The binder covered a surface of an SCP2 domain-containing protein from Eisenbacteria bacterium. That surface was formed largely by helices, with leucine, isoleucine and alanine side chains bordered by charged residues. The starting design was a 78-residue minibinder with three helices. Nothing here was measured: all structures and outcomes came from computational prediction.

Target sequence: MGALLRAQAEIRSRFAAESRVRPVSRGAARRRSGRGLMPLGFGTHEWAQALETAINASSEYRNAAASWGVGFNGNLLLAFERGGALEQGLYLLLKLERGRCLAAEFVPGPSRPEAGFTLRAPYPIWREILNGKTLAASAILTGSMRVEGNMIALLKHAGAHRSLIHCVSSLDTRFPGA

Starting binder: MADELSETELLILLIVYLAKNNPDVSADDLDELMEIVRDLPKEDPDINPKIVARALKYLEKFKKKKEKKEEEEEEEEE

Backbone model:
């Protein structure tokens, strides 16, 4: 726990403590049919299906994730641990391979043997990440998000995971507690 | 508030942190991580080039250390 924080401080002092840049601005929003009176409910089957569709429609994700899952288990479990307005944990399994989402579904948790990777954090942390208020890399560095699986493989494909977050952000989502 | 490290800078910090603190990272893994870092300015042209150059210098240092250890192990296996 403390080793990550110590490492972060050391790296900042050696690399760019004086330099600050804003996050790269997001591209133009996808077309919307107005403000949704029927946004997708977080945690529902319909939400998971919309995410699967968005991933498979994304040229950005397909290109960035072209080698994901080649030679290793690319199944990714997103573990939304209970907290805030989320009374029970939710666990989303994404079967990802070669730039395609083969399945997206909520499954019983807290862990799955078929997952090659798990990203685990309390729901309030996830909400900030999915709404663009906190970067996933920051949550991992501070210990707010736990990574289970080969982190080297995850980092080699960071562009793919950035694209994945963009796909989630494209959904009109109703979050509990909003 | 926009005075925090960028997403790209945080990714570089994760890469260097992993390379420094994970003994299972191979020299080939370090080559792949360096390629990722070299390509980041193409995807984020606002990134501070000094951060990129510094990260590459650290990763190259770790790679040379791994290569020397691997050469020593191969000679000892005879």
């Amino acid at each position: 726990m403390g080793a990550l924080l110590r490492a972060q401080a050391e790296i900042r002092s050696r690399f760019a403590a004086e330099s600050r840049v804003r996050p790269v601005s997001r591209g133009a929003a996808r077309r919307r049919s107005g403000r949704g009176l029927m946004p997708l409910g977080f945690g529902t089957h319909e939400w998971a299906q919309a995410l699967e569709t968005a991933i498979n429609a994304s040229s950005e994700y397909r290109n960035a994730a072209a080698s994901w899952g080649v030679g290793f288990n690319g199944n990714l479990l997103l573990a939304f641990e209970r907290g805030g307005a989320l009374e029970q944990g939710l666990y989303l399994l994404l079967k990802l391979e070669r730039g395609r989402c083969l399945a997206a579904e909520f499954v019983p948790g807290p862990s799955r043997p078929e997952a090659g990777f798990t990203l685990r954090a309390p729901y309030p942390i996830w909400r900030e990440i999915l709404n663009g208020k906190t970067l996933a890399a920051s949550a991992i560095l501070t210990g707010s998000m736990r990574v289970e699986g080969n982190m080297i493989a995850l980092l080699k494909h960071a562009g793919a995971h950035r694209s994945l977050i963009h796909c989630v952000s494209s959904l009109d989502t109703r979050f509990p507690g909003a | 508030m926009a005075d925090e490290l960028s997403e790209t800078e945080l990714l570089i910090l994760l890469i260097v942190y992993l390379a420094k603190n994970n003994p299972d990272v191979s020299a080939d893994d370090l080559d792949e991580l360096m390629e990722i870092v070299r390509d980041l300015p193409k995807e984020d042209p606002d990134i501070n080039p000094k951060i990129v150059a510094r990260a590459l210098k650290y990763l190259e240092k770790f790679k040379k250390k791994k290569e020397k250890k691997e050469e020593e192990e191969e000679e000892e296996e005879e």

## Trial 1: positions 10, 16, 32 and 33

L10->Y + V16->Y + E32->Y + L33->E was strongly disfavored by the calculation. In the starting binder, L10 on helix 1 lay against target L135 and S138, and E32 on helix 2 formed a salt bridge with target K156. L33 only grazed target L155, and V16 had no stable partner. The variant could not be placed reliably on the target. Crowding at position 10 or the lost charge pair may have contributed, but no swap could be blamed individually.

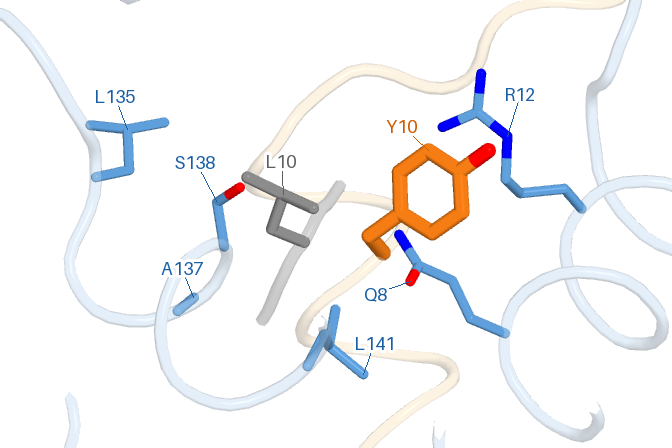
L10->Y laid onto the earlier pose near target L135, A137, S138 and L141, with the old side chain gray, the new one orange and target residues blue. These views use one predicted model apiece and draw its polar contacts as dashes; the text counts only contacts that most of the models share.

## Trial 2: position 14

L14->I gave a much better predicted binder. Both side chains sat on helix 1 against the same hydrophobic patch, target A137, I140, L141 and L155. Elsewhere, binder L10 gained target A137, L13 gained target L141 and I51 gained target S19, while E32 stopped packing against target K156 but kept the salt bridge. Isoleucine branches closer to the backbone than leucine, and that shape may have seated the helix better. This became the best design so far.

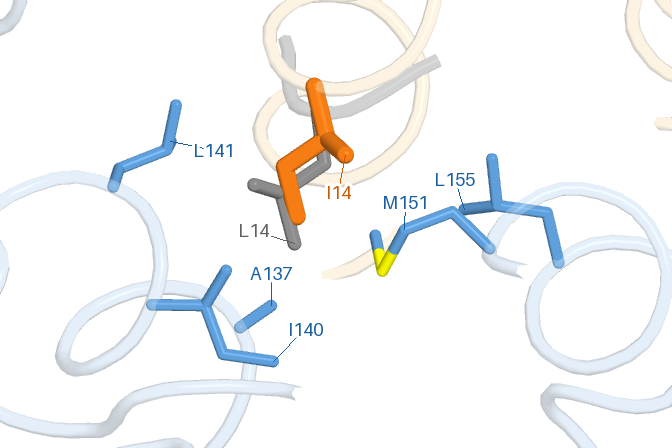
L14->I among target A137, I140, L141, M151 and L155.

## Trial 3: positions 4, 13, 14 and 17

E4->R + L13->I + I14->F + Y17->F was predicted to be very harmful. On helix 1, L13 had touched target I11 and L141, I14 had occupied the hydrophobic patch, and Y17 had rested on target L4 and A7. E4, in the opening loop, had made little contact. No dependable pose emerged. Phenylalanine may have been too bulky for position 14, though that swap was not tested alone.

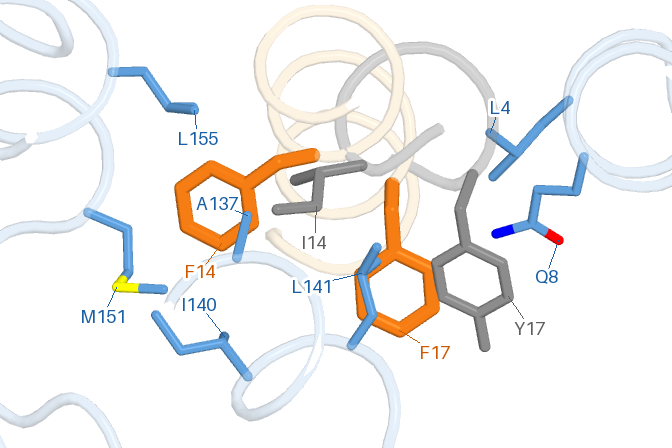
I14->F and Y17->F with target L4, Q8, A137, I140, L141, M151 and L155.

## Trial 4: positions 32, 36, 54 and 58

The calculation heavily disfavored E32->M + I36->M + R54->I + Y58->I. Besides the E32 salt bridge, helix 2 had used I36 to cover target L155 and K156. On helix 3, R54 had paired with target E18 and hydrogen-bonded to the backbone of target R14. Y58 had also hydrogen-bonded to R14, and both had leaned on target F15. The nonpolar replacements could not supply those polar interactions, which may explain why the variant had no trustworthy pose.

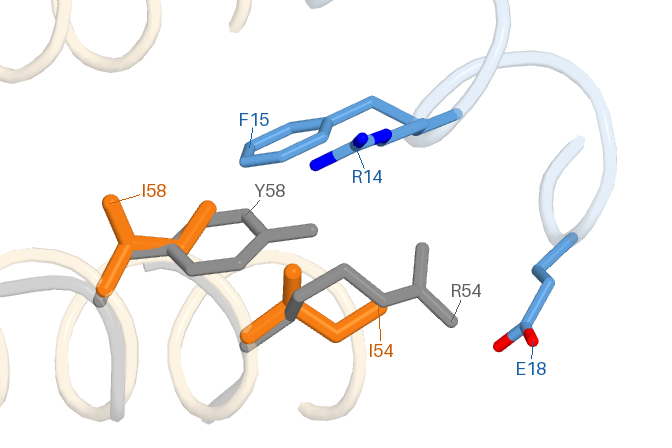
R54->I and Y58->I laid onto the earlier pose beside target R14, F15 and E18.

## Trial 5: positions 17, 29, 51 and 55

Y17->E + D29->N + I51->M + A55->E made a far poorer predicted binder. Position 17 lost target L4 and A7, position 51 lost target F15 and S19, and position 55 lost a faint touch on F15. N29 still met target I152, as D29 had. The binder shifted, and its L5, E7 and L13 no longer packed against target R12, R162 and I11, respectively. This widespread loss of packing was a plausible cause.

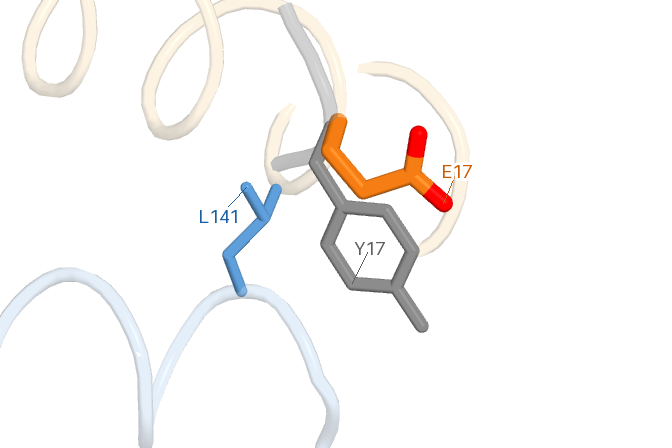
Y17->E near target L141, with the old binder laid onto the new pose.

## Trial 6: position 10

L10->V was disfavored by the calculation. Leucine had spanned target L135, A137, S138 and L141, whereas valine reached only A137 and L141. The shorter side chain apparently left useful surface uncovered in this design.

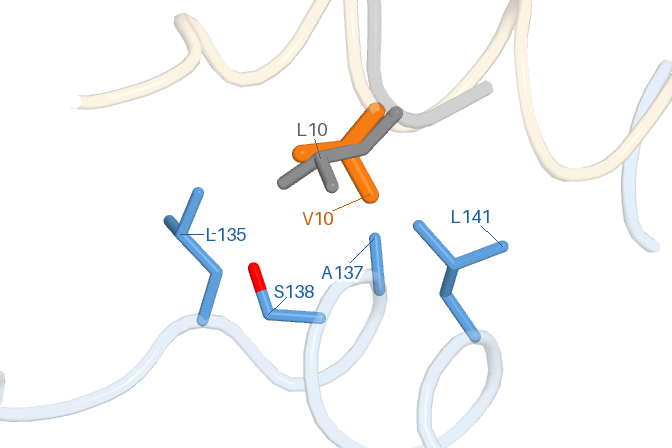
L10->V beside target L135, A137, S138 and L141.

## Trial 7: position 20

K20->A was predicted to be harmful. K20, in the loop after helix 1, had formed a salt bridge with target E10, and alanine found no lasting partner. Binder I51 also lost target S19. Either loss could have mattered in this pose.

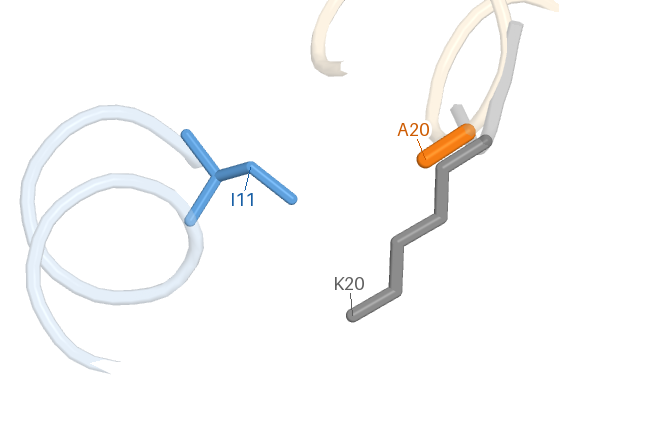
K20->A near target I11, with the old binder laid onto the new pose.

## Trial 8: position 17

Y17->K yielded a better predicted binder. Tyrosine had packed against target L4 and A7, while lysine hydrogen-bonded to the backbone of target L141. Its long chain and terminal amine suit reaching a backbone carbonyl. The pose moved, and binder L5 lost target R12, I14 lost target L155, and K20 lost its bridge to target E10, so that bridge was not needed in every pose. The variant, carrying I14 and K17, became the best design so far.

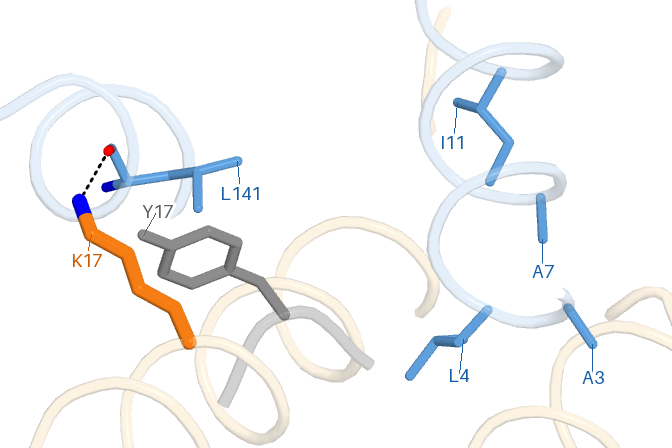
Y17->K with target A3, L4, A7, I11 and L141.

## Trial 9: position 17

K17->I was strongly disfavored by the calculation. Isoleucine could not make the hydrogen bond to target L141 and only brushed target A7 and I11. The binder moved, bringing its L10 onto target L141 and its I14 onto target L155, but these gains did not compensate. The result suggested that lysine's reach and polar tip were valuable here.

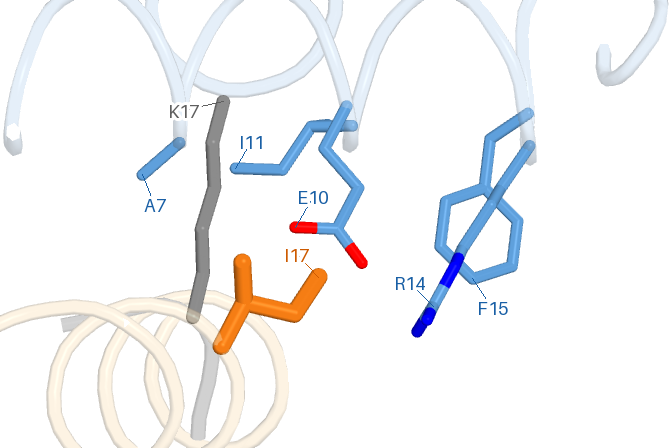
K17->I near target A7, E10, I11, R14 and F15, with the old binder laid onto the new pose.

## Trial 10: position 40

L40->F was predicted to be neutral. Neither side chain at this helix 2 position made steady contact with the target, consistent with the lack of effect. The best design so far kept leucine.

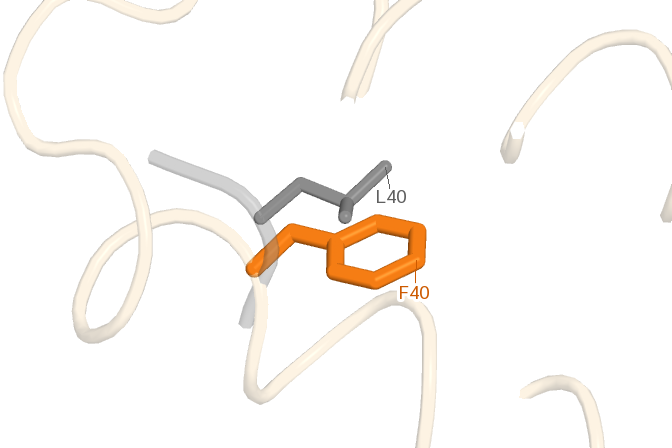
L40->F, with no target residue close enough to be drawn.

## Trial 11: position 58

Y58->Q gave a poorer predicted binder. In the best design so far, the tyrosine on helix 3 lay against target M1 and L4. Glutamine held neither, and the pose changed. A new salt bridge between binder E43 and target R162 did not offset what was probably a loss of useful ring packing.

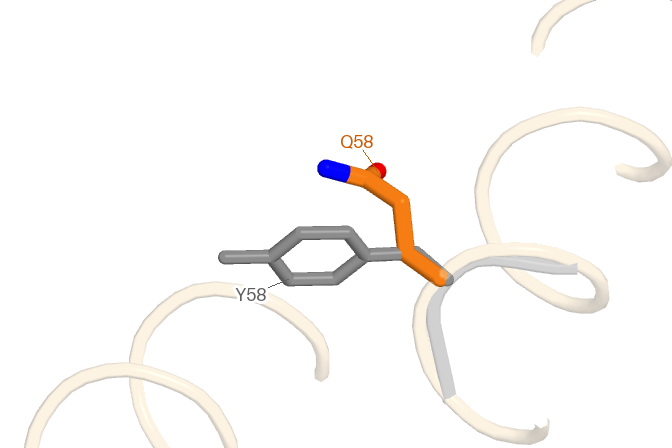
Y58->Q, with the old binder laid onto the new pose and no target residue close enough to be drawn.

## Trial 12: positions 4, 5, 20 and 54

E4->R + L5->Y + K20->E + R54->I was predicted to be severely harmful. Binder E4 had rested against target R20, L5 against target I11 and F15, and R54 against target A7, while K20 had scarcely met the target. The variant's placement was too uncertain to interpret. Arginine at position 4 might have been repelled by the arginine-rich target segment nearby, but the effects could not be separated.

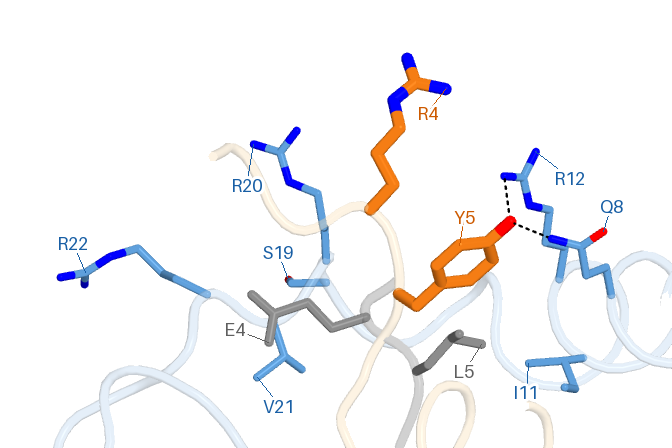
L5->Y and E4->R with target Q8, I11, R12, S19, R20, V21 and R22.

## Trial 13: positions 2, 10, 15 and 40

A2->L + L10->V + I15->A + L40->F was favored by the calculation. In the opening loop, L2 reached target L141 and T142, where alanine had made no steady contact. V10 touched target A137 and L141 instead of L135, A137 and S138. A15 largely gave up target L155, and F40 only skimmed it, but binder L11 and I14 both gained L155 as the pose shifted.

Alone, L10->V had been disfavored in an earlier design and L40->F had been neutral. The added packing from L2 and the room left by A15 were possible explanations, but neither swap was isolated. All four were carried into the best design so far.

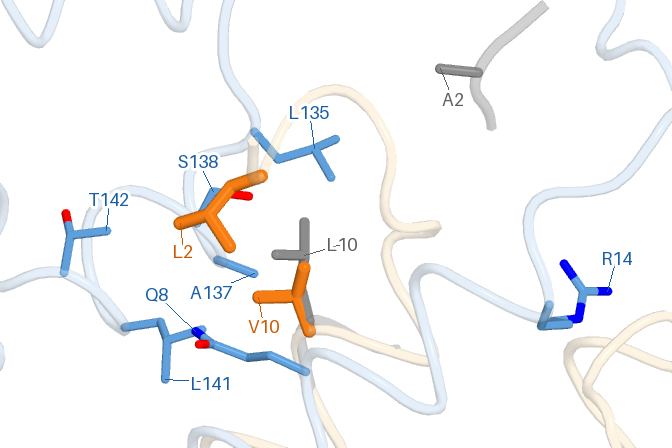
L10->V and A2->L with target Q8, R14, L135, A137, S138, L141 and T142.

## Trial 14: position 18

L18->F left the prediction essentially unchanged. On helix 1, phenylalanine kept leucine's contact with target M151 and added I152. The pose shifted: binder L11 gained target A137, I14 gained target M151, and E32 bridged to target K156, while L13 lost target I11. The extra contacts brought no clear benefit, and L18 stayed.

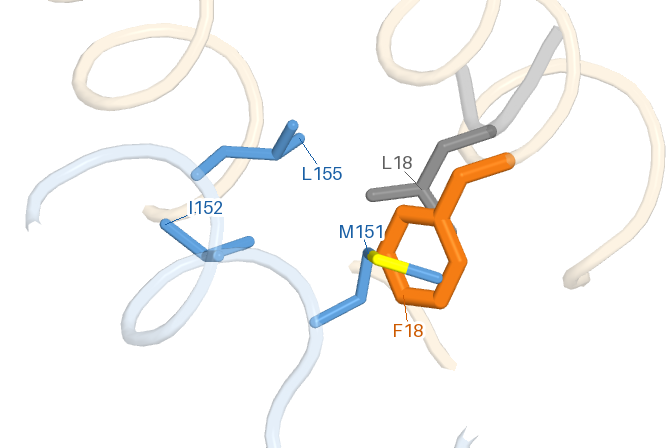
L18->F beside target M151, I152 and L155.

## Trial 15: position 39

D39->N was predicted to be harmless but no help. Neither residue at this helix 2 position engaged the target steadily. The binder shifted, its E4 forming a salt bridge with target R12 and its L18 reaching target I152, yet the swap was not kept.

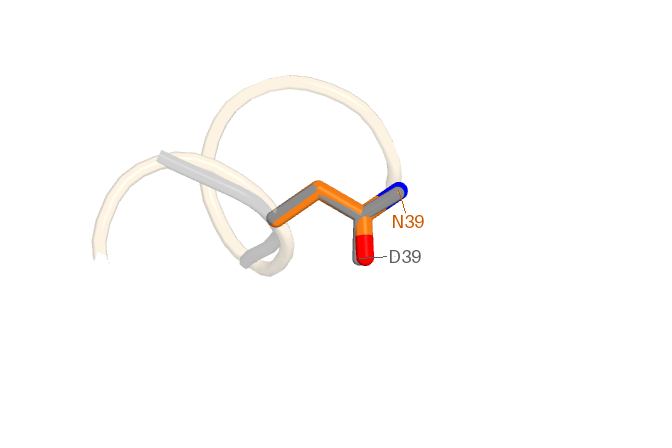
D39->N, with the old binder laid onto the new pose and no target residue close enough to be drawn.

## The final design

The best design overall came from trial 13 and carried A2->L + L10->V + L14->I + I15->A + Y17->K + L40->F. It was a far better predicted binder than the start, with a confidently modelled interface.

Final binder: MLDELSETEVLILIAVKLAKNNPDVSADDLDELMEIVRDFPKEDPDINPKIVARALKYLEKFKKKKEKKEEEEEEEEE

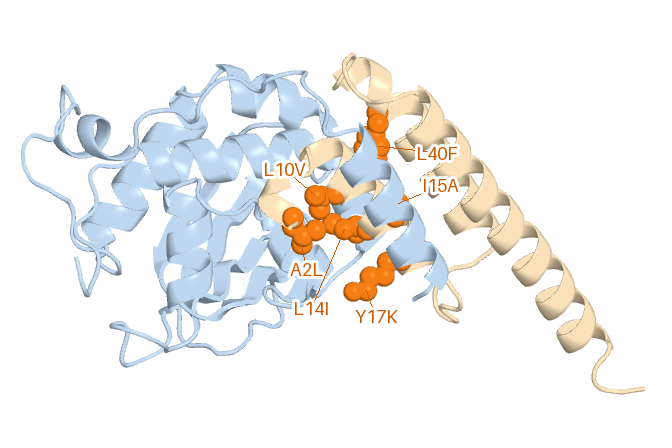
The final complex, with the target pale blue, the binder pale orange and the side chains that differ from the start as orange spheres.

## What this target wanted

The predictions favored an interface centered on binder helix 1. Its best-supported features were isoleucine at position 14, against target A137, I140, L141 and L155, and lysine at position 17, hydrogen-bonded to the backbone of target L141. Aliphatic side chains at binder positions 2, 10, 11, 13 and 18 extended the packing, although valine at 10 was favored only in combination.

Helix 2 covered target I152, L155 and K156 through D29, E32, L33 and I36. On helix 3, position 58 favored tyrosine over glutamine. Binder E7, E9 and R54 formed modelled salt bridges with target R162, R14 and E10, respectively, though none was tested alone.

The calculations argued against isoleucine at 17 and, in the earlier pose, against removing K20 or shortening L10 alone. Combinations that put aromatic rings at 10 or 14, or replaced R54 with isoleucine, were strongly disfavored, without identifying a single culprit. The single swaps tried at 18, 39 and 40 offered no predicted gain.